Biochemist: The target is a bacterial RNA-binding S4 domain-containing protein: MRLDVFLKASGVIKRRSLANELCDRGLVSVNGAKGKAGRVLKEGDIVDVKVGMYKYKLEVLSLPERKVNRLTEENFRILEKSVEKVDG

The starting minibinder is: QSPADVLDEVVDQLSDEEQDQVYNALKAEVEKAKADPKLREALIKKAAKYEGGENLIDGILDLMAETKGGLVSFAEKNGLSQIVIDAFKSLQ

Predicted structure:
Amino acid sequence: MRLDVFLKASGVIKRRSLANELCDRGLVSVNGAKGKAGRVLKEGDIVDVKVGMYKYKLEVLSLPERKVNRLTEENFRILEKSVEKVDG
Amino acid sequence: QSPADVLDEVVDQLSDEEQDQVYNALKAEVEKAKADPKLREALIKKAAKYEGGENLIDGILDLMAETKGGLVSFAEKNGLSQIVIDAFKSLQ
């Protein structure tokens, strides 16, 4: 599953276009490295994402073989969710 | 139905390379619009309704949709998949 698809399917990012843009801006990392939107994720990957005022740390658990519109608690886990202080 | 909704319905049918081509072309249009003060203002106004202004790609789609054939012309100019071209034709 592509990183940008995962971010949308998890519900953390509502639009595929926004997930792609955040990856390009360097606001998404996978295992501490800049996450390219087309990177294929695997079980155990740690995804960090900054969007708006929020910062999420996600763990990839299992990924479906078929396309799905929404992932469930079987597929990923939110390890951290915090509010990051930015302008405004 | 917004241009972004139509694109989201079809983009997963594309190869990974074709998906990247779509988003890269859209990001290039965003950068062109940001460099022109009048287009930048119009883009920001369109984007304000998406993710608190964070989603400039969806904003640029709405901006191009204001011109007759704008989305189709964009897709053809960038050599995007016929699937995308046909989806944009359904809006226009």

Structural biologist: All structures and effects here are computed predictions, with no experimental confirmation.

Biochemist: Binder residues V10 and T67 make no steady target contact. Is V10->A/T67->D deleterious to binding?

Structural biologist: Yes, severely, in the prediction, and the variant has no reliable placement. Contacts don't explain this; the binder's own fold may suffer.

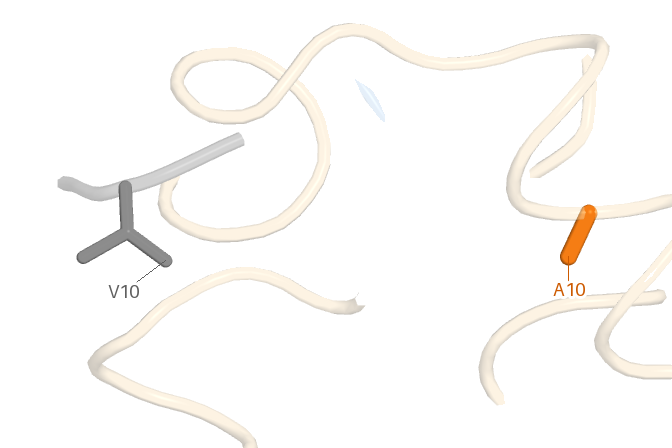
V10->A overlaid on the template, with old side chains gray, new ones orange and target residues blue, though none is near enough here. Each close-up shows one of several predicted models, with close polar atoms joined by dashes; some don't hold up in repeat predictions, and the text doesn't count them.

Biochemist: In helix 1, V11 grazes target R16 and D12 forms salt bridges with target R16 and K67. Q19, in helix 2, hydrogen-bonds to that arginine. Assume V11->I/D12->V/Q19->N were introduced. Is binding predicted to drop?

Structural biologist: Yes, sharply, with no dependable pose. Valine cannot pair with those positive charges, and the shorter asparagine may fall out of reach.

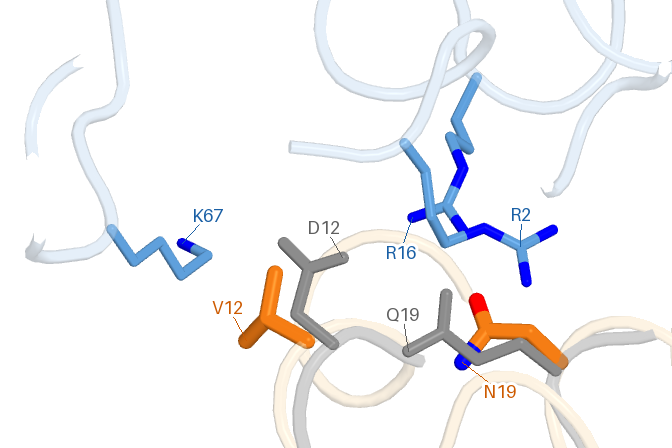
D12->V/Q19->N overlaid near target R2, R16 and K67.

Biochemist: A4 brushes target R15, Y23 rests against target R16, S17 and N20, and D58 in helix 4 bonds to target R15 and S17. How's binding affected by A4->G/Y23->I/D58->N?

Structural biologist: Very negatively, as modelled, and the docking is uncertain. Losing the broad ring or D58's salt bridge could each be costly.

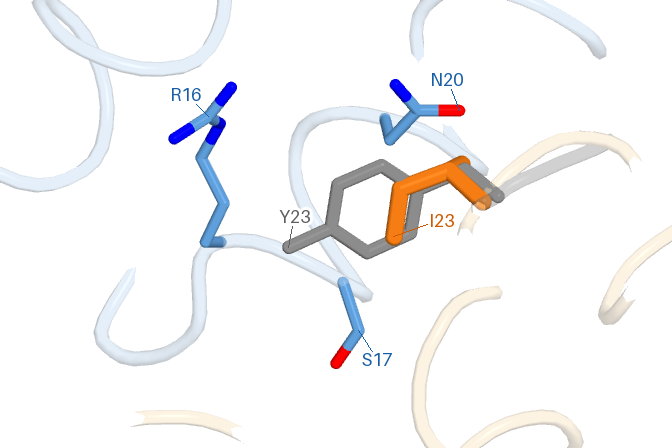
Y23->I overlaid near target R16, S17 and N20.

Biochemist: D5 forms a salt bridge with target R15, while D12 and Q19 hold target R16. Good or bad for binding: D5->E/D12->N/Q19->K?

Structural biologist: Predicted to be very bad, without a credible pose. Removing an acid and adding a lysine beside target R16 plausibly turns attraction into repulsion.

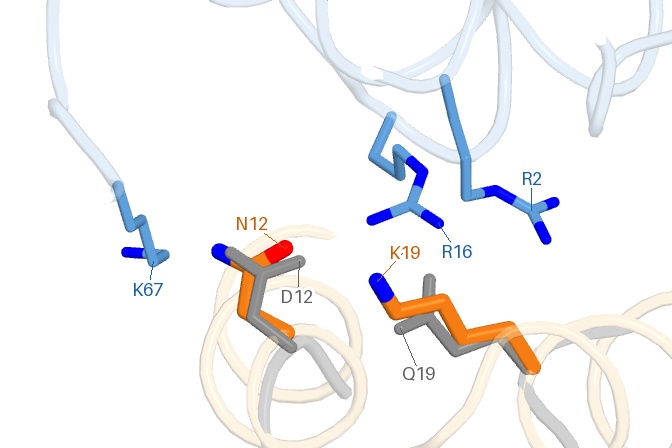
D12->N/Q19->K overlaid near target R2, R16 and K67.

Biochemist: K27 hydrogen-bonds to target N20 and pairs with target D24. N55, in a loop, hydrogen-bonds to target S17 and touches target L18. Does D12->T/K27->M/N55->E undermine what the template does well?

Structural biologist: Yes, heavily; no trustworthy complex is predicted. The salt bridges of D12 and K27 both become impossible, though I can't apportion the blame.

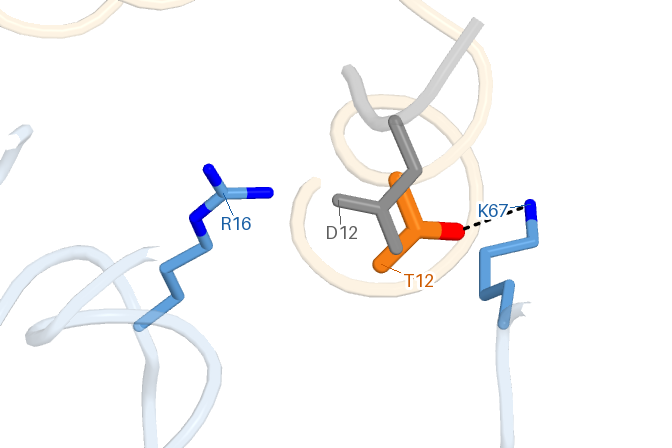
D12->T with target R16 and K67.

Biochemist: I57 lies against target S17 and E21. Is changing it along with the salt-bridging D12, as D12->P/I57->A, deleterious?

Structural biologist: Yes, plainly, by the prediction. P12 only skims target K67, and A57 only skims target S17. Hydrogen bonds from K27 to target N20 and from L56's backbone to target E21 also vanish. The missing acid is a likely contributor.

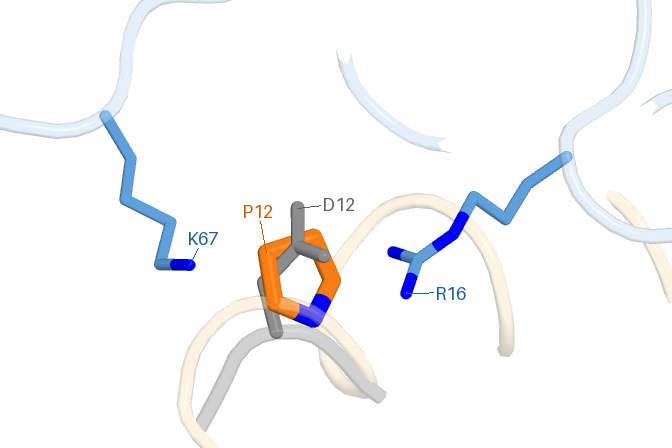
D12->P with target R16 and K67.

Biochemist: E54 grazes target L18, E21, R25 and G52, beside the contacts N55 and L56 make with target S17 and E21. With E54->Y/N55->I/L56->R, is binding predicted to drop?

Structural biologist: No, it should stay about level, so the template stands. Y54 meets target R25 and adds a backbone hydrogen bond, while I55 nestles against target S17 and L18. R56 keeps its backbone bond but brings positive charge near target R25. The D12 bridge to target K67 and the D16 bridge to target R2 disappear, so gains and losses may cancel.

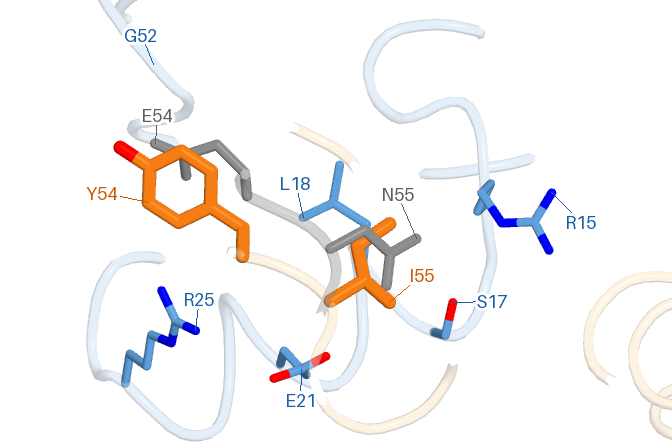
E54->Y/N55->I with target R15, S17, L18, E21, R25 and G52.

Biochemist: D16, in helix 2, holds target R2 through a salt bridge and a backbone hydrogen bond, and Y23 covers target R16, S17 and N20. How's binding affected by D16->Y/Y23->D?

Structural biologist: Predicted binding falls steeply, and no placement is convincing. Tyrosine may be too bulky at 16, and aspartate too small to replace the ring at 23.

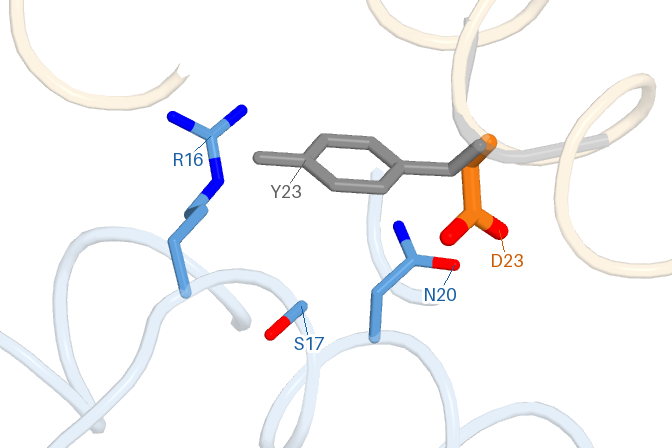
Y23->D overlaid near target R16, S17 and N20.

Biochemist: Good or bad: A4->Q/D12->N, changing a glancing contact with target R15 and the bridges to target R16 and K67?

Structural biologist: Very bad, computationally, with the pose unresolved. Asparagine keeps aspartate's shape without its charge, suggesting that charge matters at 12, although Q4 could contribute.

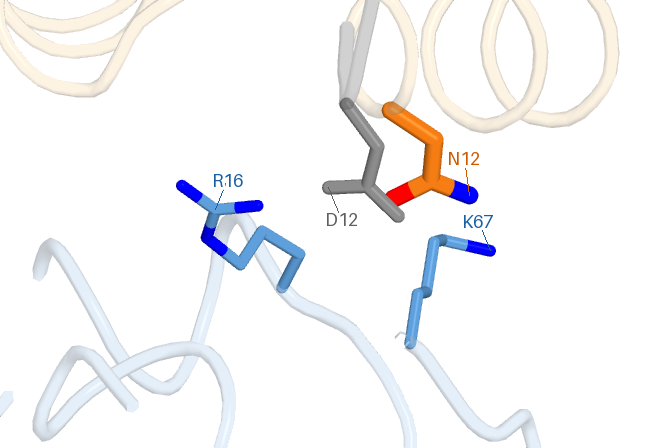
D12->N overlaid near target R16 and K67.

Biochemist: Does D5->S/K27->H undermine the template, whose D5 pairs with target R15 and K27 with target D24?

Structural biologist: No, it improves predicted binding and becomes the template. S5 only brushes target R15, which binder D8 and D58 still engage. H27 keeps the hydrogen bond to target N20 and leans on target D24. Both salt bridges go, as does D16's with target R2, so contacts don't readily explain the gain. Perhaps the compact ring fits better, but neither substitution appears alone.

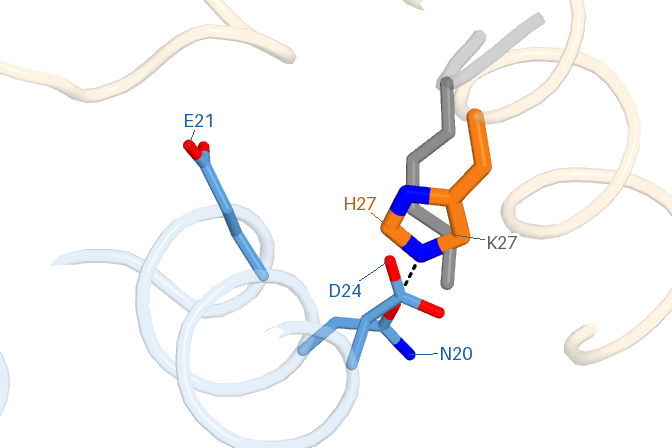
K27->H with target N20, E21 and D24.

Biochemist: Q19 now touches target R2 besides bonding to target R16, which Y23 also contacts. Is Q19->Y/Y23->D deleterious?

Structural biologist: Yes, the predicted loss is large and the docking unreliable. Both neighbors of that arginine change, and a ring at 19 apparently cannot substitute for one at 23.

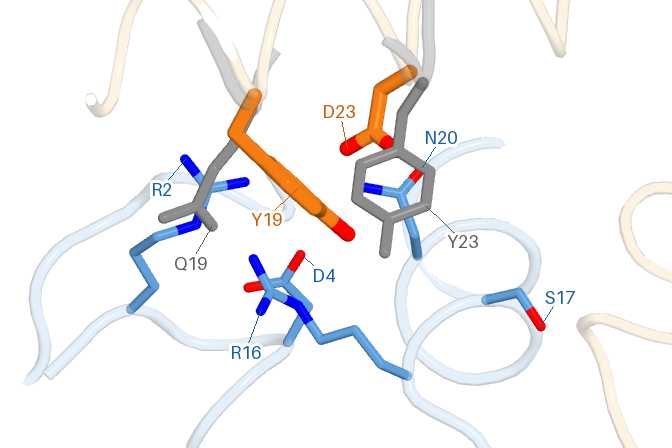
Q19->Y/Y23->D overlaid near target R2, D4, R16, S17 and N20.

Biochemist: D16 still contacts target R2, and D58 bonds to target R15 and S17. Assume D16->Y/D58->Y. Is binding predicted to drop?

Structural biologist: Yes, drastically, leaving no dependable pose. Large rings may crowd sites that suit short polar side chains, and position 58 loses its charge.

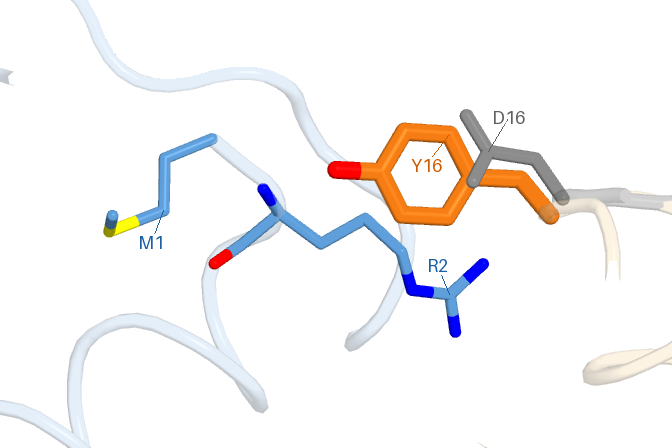
D16->Y overlaid near target M1 and R2.

Biochemist: D16 sits against target R2, I57 touches target S17 and makes a backbone bond to target E21, and G59 has no steady contact. How's binding affected by D16->N/I57->S/G59->A?

Structural biologist: Positively, in the prediction, and this becomes the template. N16 adds hydrogen bonds to target R2 and the backbone of target G38; its amide can donate, unlike a carboxylate. S57 adds a hydrogen bond to target E21, which H27 now touches too. A59 stays off the target but may steady helix 4. Any of these could contribute.

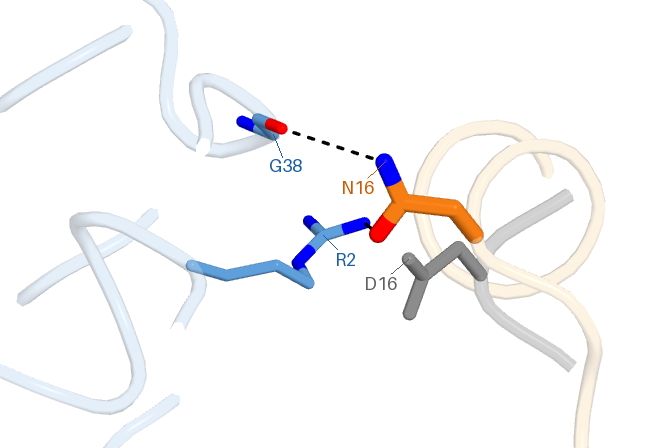
D16->N with target R2 and G38.

Biochemist: N16 links target R2 and G38, Q19 contacts target R2 and R16, and L56's backbone bonds to target E21. Good or bad: N16->D/Q19->E/L56->N?

Structural biologist: Very bad, as modelled, and the binder shifts. D16 moves against target K67, E19 bridges target R16 and K67, and N56 bonds to target E21. D20 gains a bridge to target R16, but D12 loses its bridges, and H27 trades its hydrogen bond from target N20 to D24. The added acids may compete with D12 for partners.

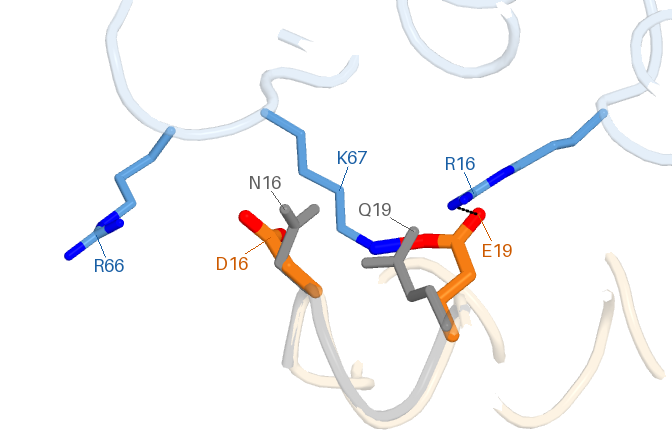
Q19->E/N16->D near target R16, R66 and K67, with the template overlaid on the variant's pose.

Biochemist: D8 pairs with target R15, N16 bonds to target R2 and G38, and S57 to target E21. Does D8->E/N16->E/S57->D undermine the template?

Structural biologist: Yes, greatly, and no reliable pose is predicted. D57 would probably repel target E21, while E16 lacks the amide donor.

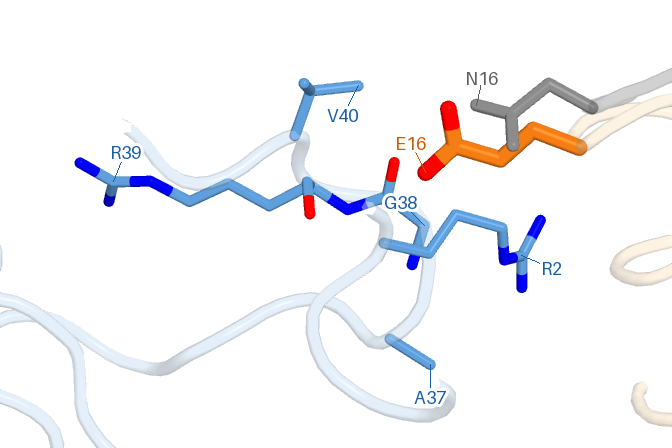
N16->E overlaid near target R2, A37, G38, R39 and V40.

Biochemist: Y23 spans target R16, S17 and N20, and E54 now rests on target L18. Is Y23->M/E54->K deleterious?

Structural biologist: Yes, strongly, in the prediction. M23 retains only target N20, and K54 merely grazes target L18, E21 and G52. A flexible chain seems a poor replacement for the flat ring, though the charge reversal may also hurt.

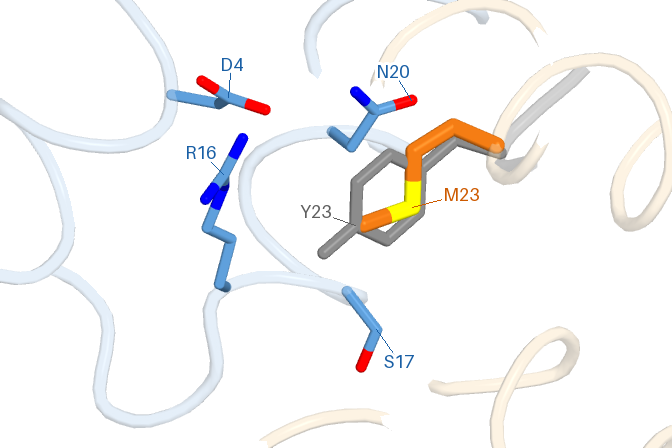
Y23->M with target D4, R16, S17 and N20.

Biochemist: A4 skims target R15, and D20 forms a salt bridge with target R2. Given A4->G/D20->S, is binding predicted to drop?

Structural biologist: No, it stays roughly level, and the template is unchanged. G4 makes a backbone hydrogen bond to target R15, and S20 hydrogen-bonds to target R2, perhaps offsetting the lost bridge. This also suggests A4->G is not the main problem in A4->G/Y23->I/D58->N.

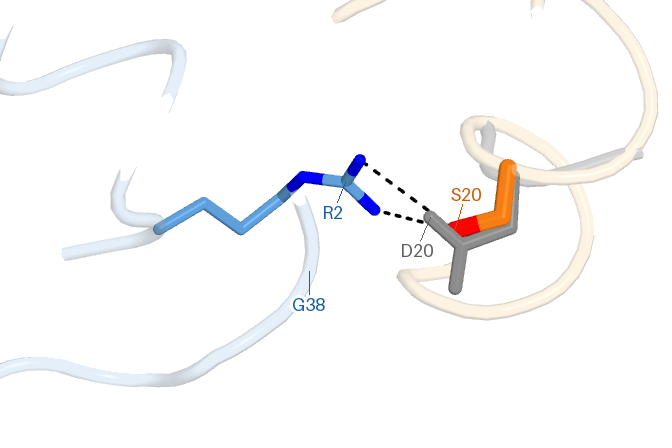
D20->S with target R2 and G38.

Biochemist: Q21 has no steady contact, while N55 meets target S17 and L18. How's binding affected by Q21->K/N55->D?

Structural biologist: Very negatively, by prediction, with no convincing placement. Both variants with an acid at 55 fare poorly, whereas the isoleucine variant holds level, so charge beside target L18 and E21 may be unwelcome.

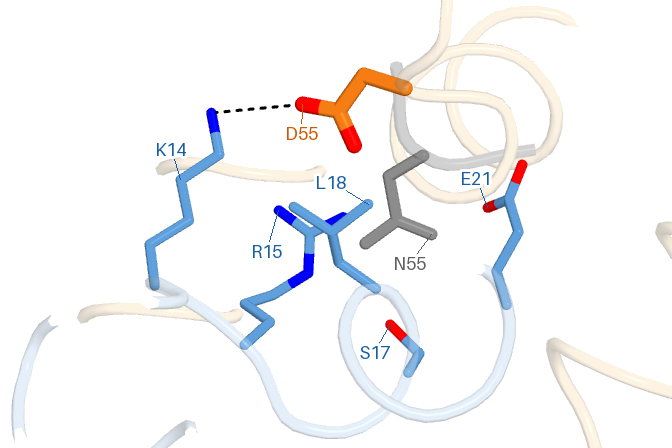
N55->D with target K14, R15, S17, L18 and E21.

Biochemist: Which design is best overall?

Structural biologist: The one carrying D5->S/D16->N/K27->H/I57->S/G59->A. It has a confidently modelled interface and far better predicted binding than the start: QSPASVLDEVVDQLSNEEQDQVYNALHAEVEKAKADPKLREALIKKAAKYEGGENLSDAILDLMAETKGGLVSFAEKNGLSQIVIDAFKSLQ

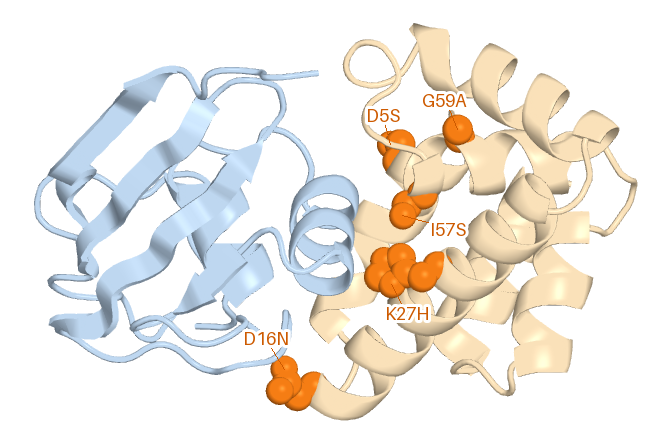
The final complex, target pale blue and binder pale orange, with substituted side chains as orange spheres.

Biochemist: What does this target want from a binder?

Structural biologist: The predictions favor well-placed acids: binder D8 and D58 at target R15, and D12 at target R16 and K67. They favor neutral amides at 16 and 19, reaching target R2, G38 and R16, and tyrosine at 23 across target R16, S17 and N20. Histidine at 27 suits target N20 and D24, an uncharged residue at 55 suits target S17 and L18, and serine at 57 suits target E21. The acids at 5 and 20 look dispensable.

The predictions argue against removing the charge at 12 or 58, losing the ring at 23, adding bulk at 16, or putting acids at 19, 55 or 57. Since every variant combines substitutions, each single-position preference remains an inference.